The target is Prp, a ribosomal processing cysteine protease from Acidaminococcaceae.

Target sequence: MITIDLYRNHKGEITGFRSQGHAGDAPAGESVICAWVSAATQMALVGLEQQLKYPVDYQVDQDKGVLQVTLQRTPDIKTQTLLGSMETVLYQLAEQCPQDVRIREHGGEMNV

Starting nanobody, numbered sequentially along the chain: EVQLVESGGGLVQAGGSLRLSCVASGIDVSDDTLAWYRQPPGNERDWVATISEYYTRYADSVKGRFTVSRDNAKNTLYLQMNSLEPEDTATYYCWDQNNQIWGQGTLVTVSS

The two are predicted to dock like this:
């Protein structure tokens, strides 16, 4: 099970994320699921850190399959374009593969 | 015993409406991420809609026609289906992300 934690501020802007776990015990097709998650999350990190030169804090633990990224400044339209694109891809994957990928939301406006 | 039980399926004419219910027993789903899936005859299971504390999402094929909602006092998830089309014919399943539990399904048949 891969767990994605999305962190949001009160405006609903993504301020960070954590990807954790592996698609364990999976048939051969589910190794593709790990690759999709890695591609989406790493593209967001590269976009933030290398392309935008945006200040981020991140931690990687390859043995536990952990990547955690936190914005160090107020979000803007550029950060939200990258993180929003990552979020869209990850939601589509979780919807198609609910036993392999789950998304948890932290903060933001609650549905009533 | 922990289970999800769908109901409200049946035969309906194209353009008609149905409301599906999913009652949870043995667990409290008040803070859970809950979803509807459907499996058309002879096809793979497709995602329909998701509701959580923070968001509601719909597949493009049902957006504007279907509404997911919940009644936490009754521990129940609903799917209001309007403007039904023959391609909406499927067995509809509810799913709880937090507990990783599927319901047994309820059949919806939309005739032209």
């Amino acid at each position: 099970m891969i767990t994605i934690d999305l962190y949001r501020n009160h405006k609903g802007e993504i301020t960070g994320f954590r990807s954790q776990g592996h698609a364990g015990d999976a048939p051969a097709g589910e190794s593709v699921i790990c690759a999709w998650v890695s591609a989406a999350t790493q593209m967001a990190l590269v976009g933030l850190e290398q392309q935008l030169k945006y200040p981020v804090d991140y931690q990687v633990d390859q043995d536990k399959g952990v990547l955690q990224v936190t914005l160090q400044r107020t979000p803007d339209i550029k950060t939200q374009t990258l993180l929003g694109s990552m979020e869209t891809v990850l939601y589509q994957l979780a919807e198609q593969c609910p036993q392999d990928v789950r998304i948890r939301e932290h903060g933001g406006e609650m549905n009533v | 015993e922990v289970q999800l039980v769908e109901s409200g399926g049946g035969l309906v004419q194209a353009g008609g409406s149905l409301r599906l219910s999913c009652v949870a027993s043995g667990i409290d789903v008040s803070d859970d991420t809950l979803a509807w899936y459907r499996q058309p005859p002879g096809n793979e299971r497709d995602w329909v809609a998701t509701i959580s504390e923070y968001y509601t999402r719909y597949a493009d094929s049902v957006k504007g026609r279907f509404t997911v909602s919940r009644d936490n006092a009754k521990n129940t998830l609903y799917l209001q289906m309007n403007s039904l089309e023959p391609e909406d014919t499927a067995t509809y399943y509810c799913w709880d992300q937090n507990n990783q539990i599927w319901g047994q399904g309820t059949l919806v048949t939309v005739s032209s």

Every structure and every change in binding here is a computational prediction, unconfirmed by measurement.

## Variant 1

We begin with Y54G+Y55F+T56I, and in silico, affinity falls below that of the starting design, our first incumbent. In the nanobody's CDR2, Tyr54 lies against the target's Glu105, Gly107, Gly108 and Met110, Tyr55 touches its Tyr91 and Glu105, and Thr56 hydrogen-bonds to its Asn111. The variant has no reliable pose, and we cannot single out one mutation as the cause.

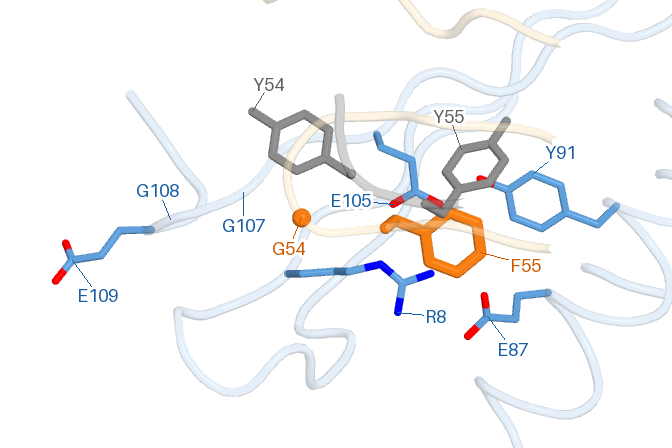
Y55F and Y54G near the target's Tyr91, Glu105 and Gly107, with old side chains gray, new ones orange and target residues blue. Only one of the repeated predictions is pictured each time, with dashes for its possible hydrogen bonds; a bond that most other predictions lack is treated as absent in the text.

## Variant 2

E53D is predicted to make the nanobody bind worse. Glu53, in CDR2, rests on the target's Met110 and forms a backbone hydrogen bond with its Asn111. Aspartate keeps the charge but is shorter; with no dependable pose, the reason for the loss stays open.

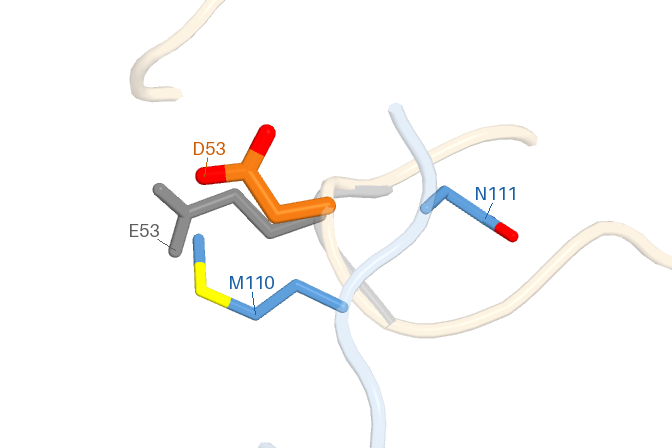
E53D laid onto the incumbent's pose, beside the target's Met110 and Asn111.

## Variant 3

With Q97D, computed affinity is compromised. Gln97, in CDR3, leans on the target's Arg102 and hydrogen-bonds to the backbone of its Ile103. A negative charge near arginine sounds attractive, but aspartate has less reach and no hydrogen to donate, which may explain why no convincing complex emerges.

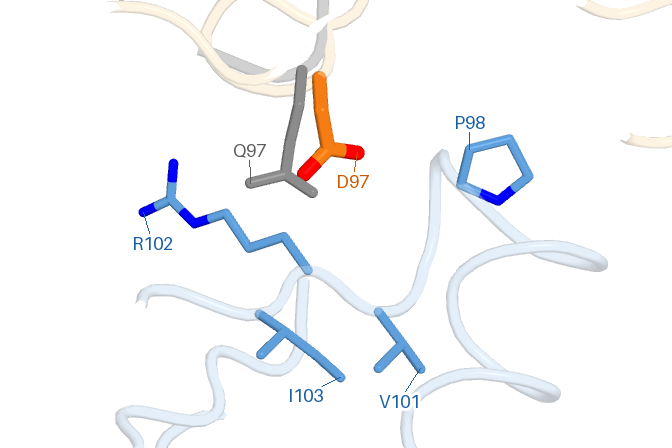
Q97D laid onto the incumbent's pose, near the target's Arg102 and Ile103.

## Variant 4

Introduced into the incumbent, Y54V produces a predicted loss in binding. The pose is uncertain, but valine probably cannot cover the stretch of target from Glu105 to Met110 as tyrosine's broad ring does.

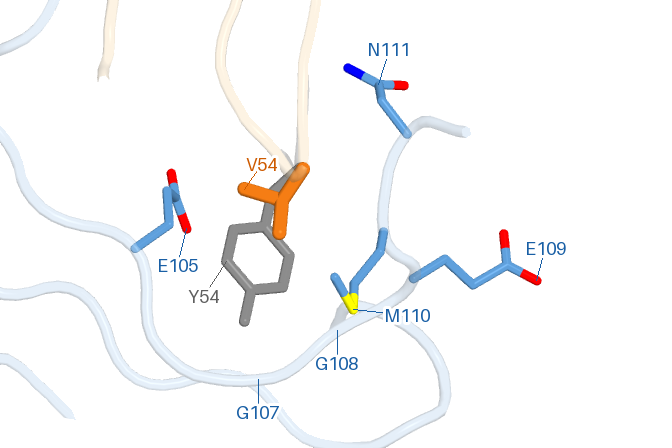
Y54V laid onto the incumbent's pose, along the target's Glu105 and Gly107 to Asn111.

## Variant 5

The modelled effect of T33V+E53P+N98D on binding is positive. Thr33 in CDR1 and Asn98 in CDR3 have no consistent target contacts; their replacements just graze the target's Ile103 and Arg102, respectively. Pro53 gives up the target's Met110 but keeps the backbone bond to its Asn111.

Proline may stiffen CDR2, though these light contacts do not tell us which mutation helps. All three go forward in the new incumbent.

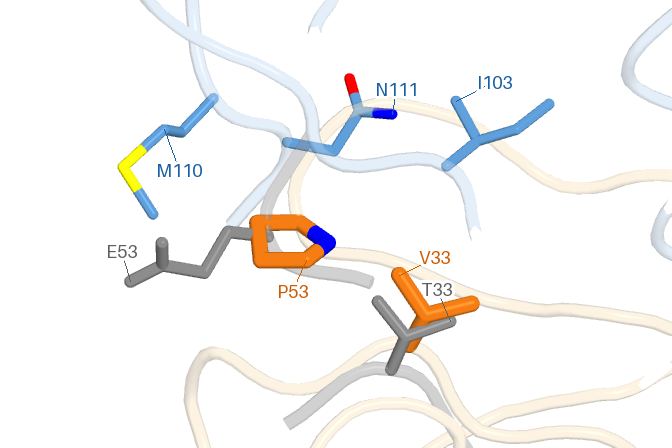
E53P and T33V, with the target's Ile103, Met110 and Asn111.

## Variant 6

Y55F, now on its own, is expected to make the binder far superior to the incumbent. Tyr55 sits against the target's Tyr91 and Glu105; Phe55 keeps Tyr91 and picks up Glu87 on the same helix. Elsewhere, the binder's Thr50 gains a hydrogen bond to the target's Glu95, Pro53 meets the target's Glu105, and Tyr54 reaches its Arg8.

Removing the hydroxyl plausibly lets CDR2 settle more snugly. This mutation was also in variant 1, a reminder that a combination says little about each member. We keep Phe55.

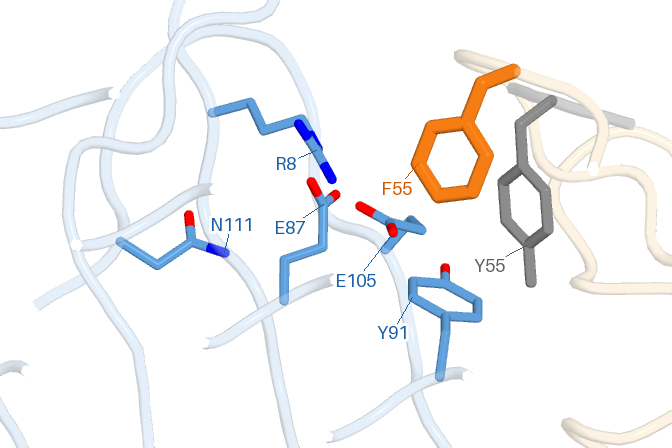
Y55F among the target's Glu87, Tyr91 and Glu105.

## Variant 7

For V33T+P53E+F55H, affinity in silico drops far below the incumbent's. The two reversions leave Thr33 and Glu53 only brushing the target. His55 hydrogen-bonds to the target's Tyr91 and Glu105 but loses Glu87. Meanwhile, the binder's Thr50 loses its bond to the target's Glu95, and Tyr54 leaves the target's Arg8 and Gly12.

The new hydrogen bonds apparently do not repay those losses, though the three mutations cannot be separated.

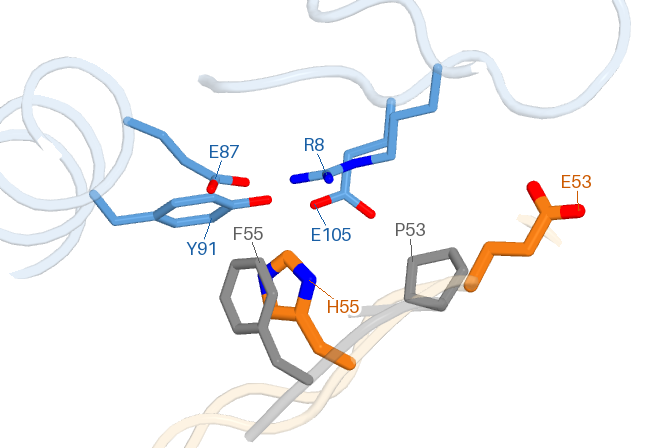
F55H and P53E, with the target's Arg8, Glu87, Tyr91 and Glu105.

## Variant 8

T50Y makes the nanobody bind much worse in the model. Thr50, in CDR2, nestles against the target's Tyr91 while hydrogen-bonding to its Glu95. Tyrosine also has a hydroxyl, but its ring is probably too bulky here, and no trustworthy pose results.

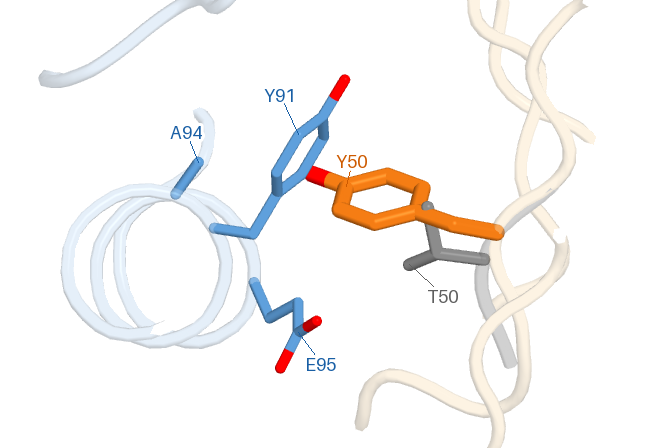
T50Y beside the target's Tyr91, Ala94 and Glu95.

## Variant 9

With T50E, predicted affinity is severely compromised. The pose is again unresolved, but glutamate would replace a hydrogen-bond donor with a negative charge facing the target's Glu95. Both substitutions suggest that threonine's small size and hydroxyl suit this spot.

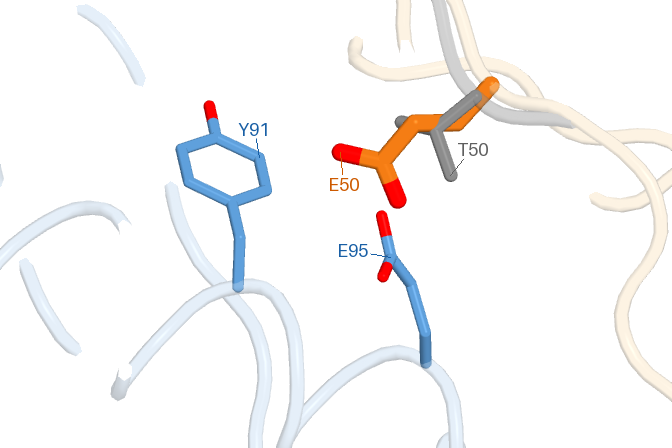
T50E laid onto the incumbent's pose, by the target's Tyr91 and Glu95.

## Variant 10

Adding Y54R+F55L+D98Y to the incumbent produces a large computed loss in binding. Arg54 keeps the target's Arg8 and Gly12 and bonds to its Asn9 backbone, but loses Glu105 and Gly107. Leu55 touches only the target's Tyr91. The binder's Tyr98 keeps a backbone bond to the target's Arg102 and adds contact with its Arg104.

Repulsion between Arg54 and the target's Arg8 is a plausible culprit, though it is not tested alone.

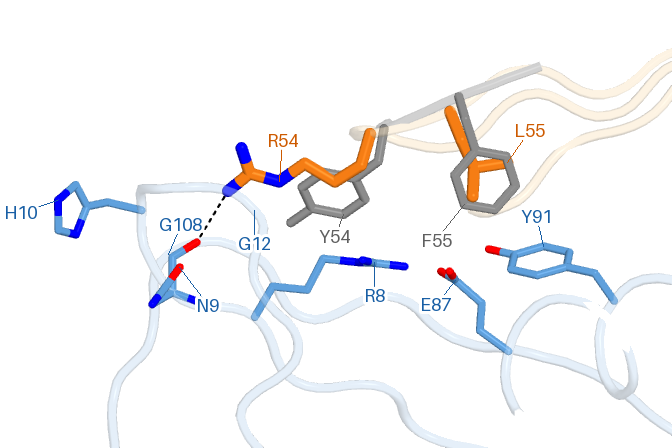
Y54R and F55L, with the target's Arg8, Asn9, Gly12, Glu87 and Tyr91.

## Variant 11

The predicted effect of Y54H is strongly negative. Like tyrosine, His54 touches the target's Arg8 and Glu105 and bonds to its Gly107 backbone. It loses Gly12, yet adds contact with Gly108 and hydrogen bonds to Glu109 and Asn111.

The contacts alone do not explain so large a drop. Perhaps the smaller, more polar ring fills the space less well.

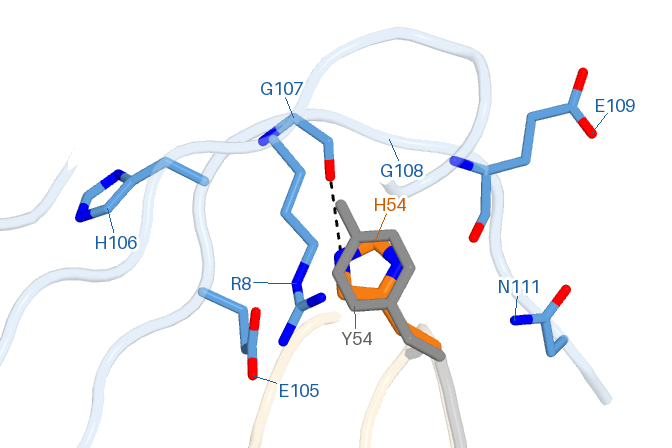
Y54H near the target's Arg8, Glu105, Gly107, Glu109 and Asn111.

## Variant 12

T50D+Y54S+R57T is expected to leave the binder far inferior to the incumbent. These CDR2 mutations put an acid near the target's Glu95, remove the ring that lies on its Arg8, and take away Arg57's salt bridge to that same Glu95. Any could matter, and there is no reliable pose to inspect.

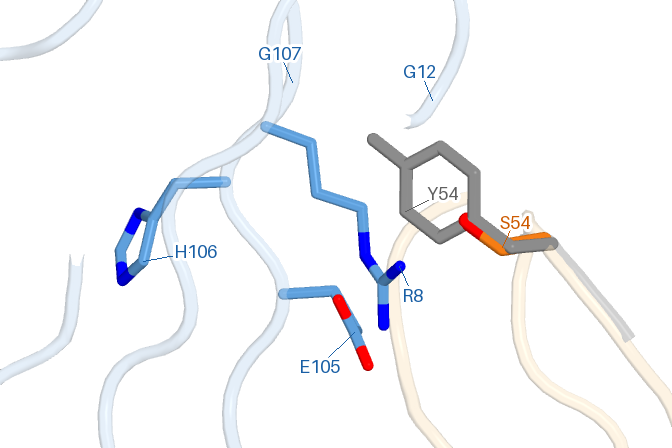
Y54S laid onto the incumbent's pose, near the target's Arg8, Gly12 and Glu105.

## Variant 13

In silico, T50E+D98T+Q100D lowers affinity sharply, and the pose is uncertain. In the incumbent's CDR3, Asp98 bonds through its backbone to the target's Arg102, while Gln100 touches the target's Met1 and bonds to its Pro98 backbone. T50E alone already brings a large predicted loss, so we learn little about the other two.

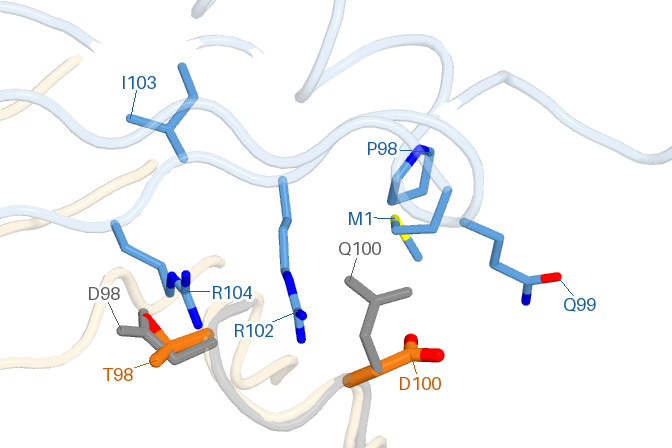
Q100D and D98T laid onto the incumbent's pose, near the target's Met1, Pro98 and Arg102.

## Variant 14

R57T by itself is predicted to make binding much worse. Arg57 lies along the target's Tyr91 and Glu95 and forms a salt bridge with the latter. Threonine has neither the reach nor the charge, a likely reason that no stable arrangement is predicted.

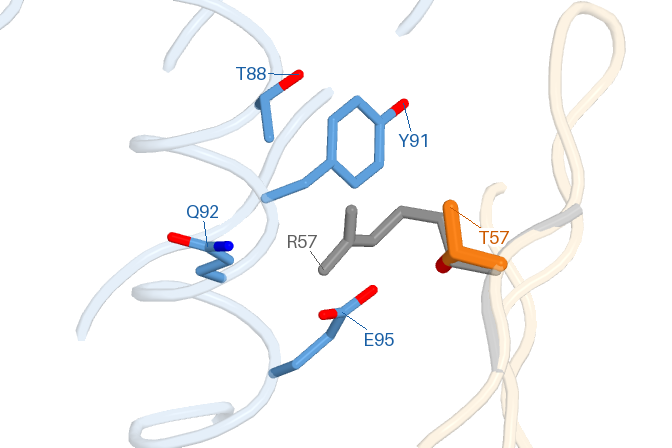
R57T laid onto the incumbent's pose, facing the target's Tyr91 and Glu95.

## Variant 15

With S52E, modelled affinity is badly compromised. Ser52, in CDR2, only skims the target's Tyr91 and Glu105, but a light contact does not guarantee spare room. Glutamate may crowd the site or repel Glu105; the pose is too uncertain to say.

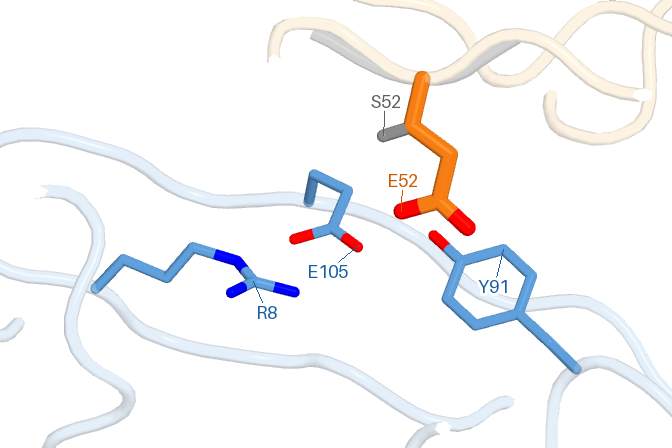
S52E laid onto the incumbent's pose, near the target's Arg8, Tyr91 and Glu105.

## Variant 16

Reverting with D98N produces essentially no change in predicted binding. Both binder residues bond to the target's Arg102 through their backbone, so the charge seems dispensable here. The incumbent stays, with Asp98.

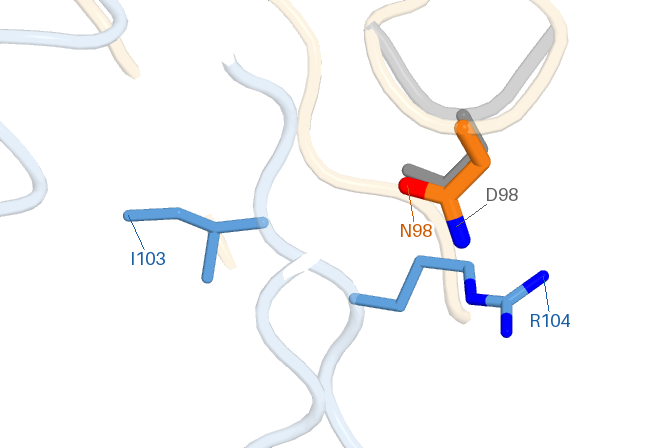
D98N beside the target's Ile103 and Arg104.

## Variant 17

The computed effect of F55I on binding is positive. Ile55 keeps the target's Tyr91 but gives up its Glu87, and the binder's Pro53 no longer rests on the target's Glu105. Those losses do not explain a gain, though a compact, branched hydrophobic side chain may fit Tyr91 better. Ile55 joins the incumbent.

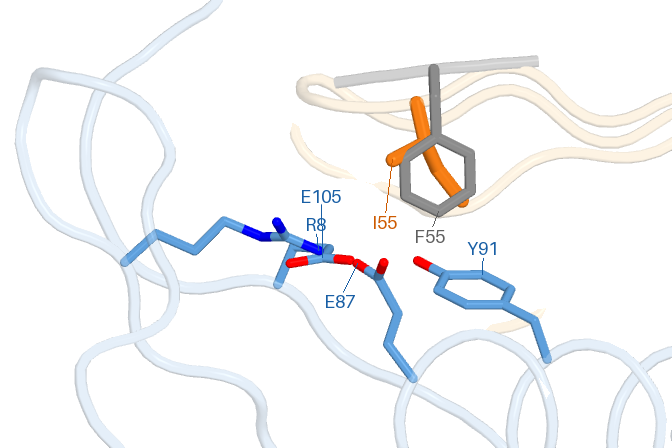
F55I among the target's Glu87, Tyr91 and Glu105.

## Variant 18

S52A+I55V+Q97L is predicted to make the binder far inferior to the incumbent. It removes Ser52's hydroxyl, shortens the side chain on the target's Tyr91, and replaces the amide that bonds to the target's Ile103 backbone. Without a credible pose, we cannot divide the loss among them.

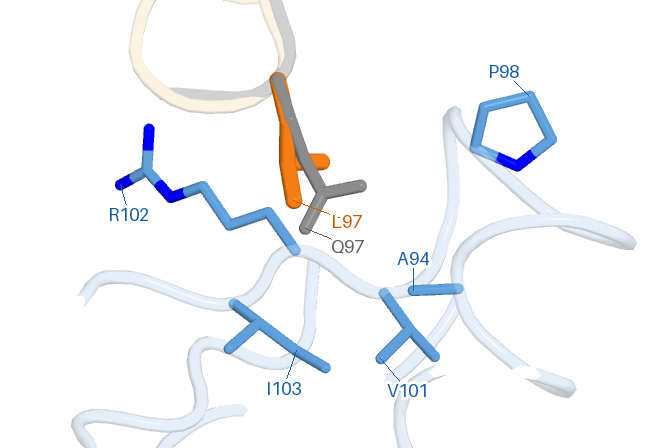
Q97L laid onto the incumbent's pose, near the target's Pro98, Arg102 and Ile103.

## What the target wants

The best design is variant 17, carrying T33V+E53P+Y55I+N98D. Its modelled interface is confident, and it is predicted to bind far better than the starting nanobody.

Final sequence: EVQLVESGGGLVQAGGSLRLSCVASGIDVSDDVLAWYRQPPGNERDWVATISPYITRYADSVKGRFTVSRDNAKNTLYLQMNSLEPEDTATYYCWDQDNQIWGQGTLVTVSS

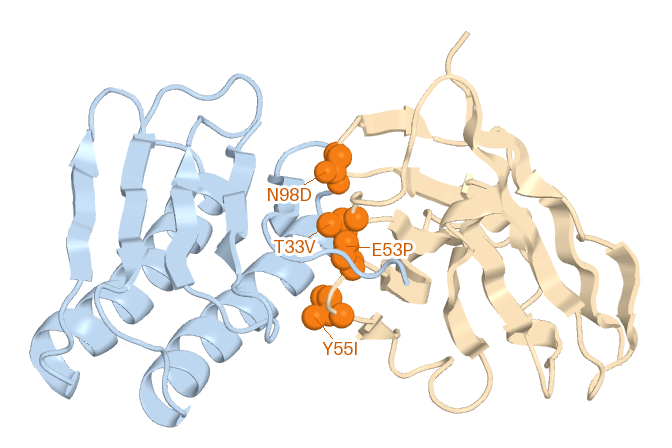
The final complex, with the target pale blue, the binder pale orange and side chains that differ from the start as orange spheres.

At the target's helical Tyr91 and Glu95, the predictions favor three binder residues: a small hydrogen-bond donor in Thr50, a long positive side chain in Arg57, and a hydrophobic one at 55, where isoleucine beats phenylalanine and phenylalanine beats tyrosine. Next door, they favor the large ring of Tyr54 across the target's Arg8, Gly12 and Glu105.

In CDR3, Gln97 and Gln100 offer hydrogen bonds to the target's backbone, while binder position 98 accepts aspartate or asparagine. The binder's Tyr37, Trp47, Trp95 and Trp102 cover the target's Glu95 and Pro98, though none is varied here. Val33 and Pro53 are supported only as part of a group.

The predictions argue against acids at binder positions 50, 52 and 97, a bulky ring at 50, a smaller side chain at 54, and giving up Arg57. They also suggest that extra hydrogen bonds are no substitute for a good fit.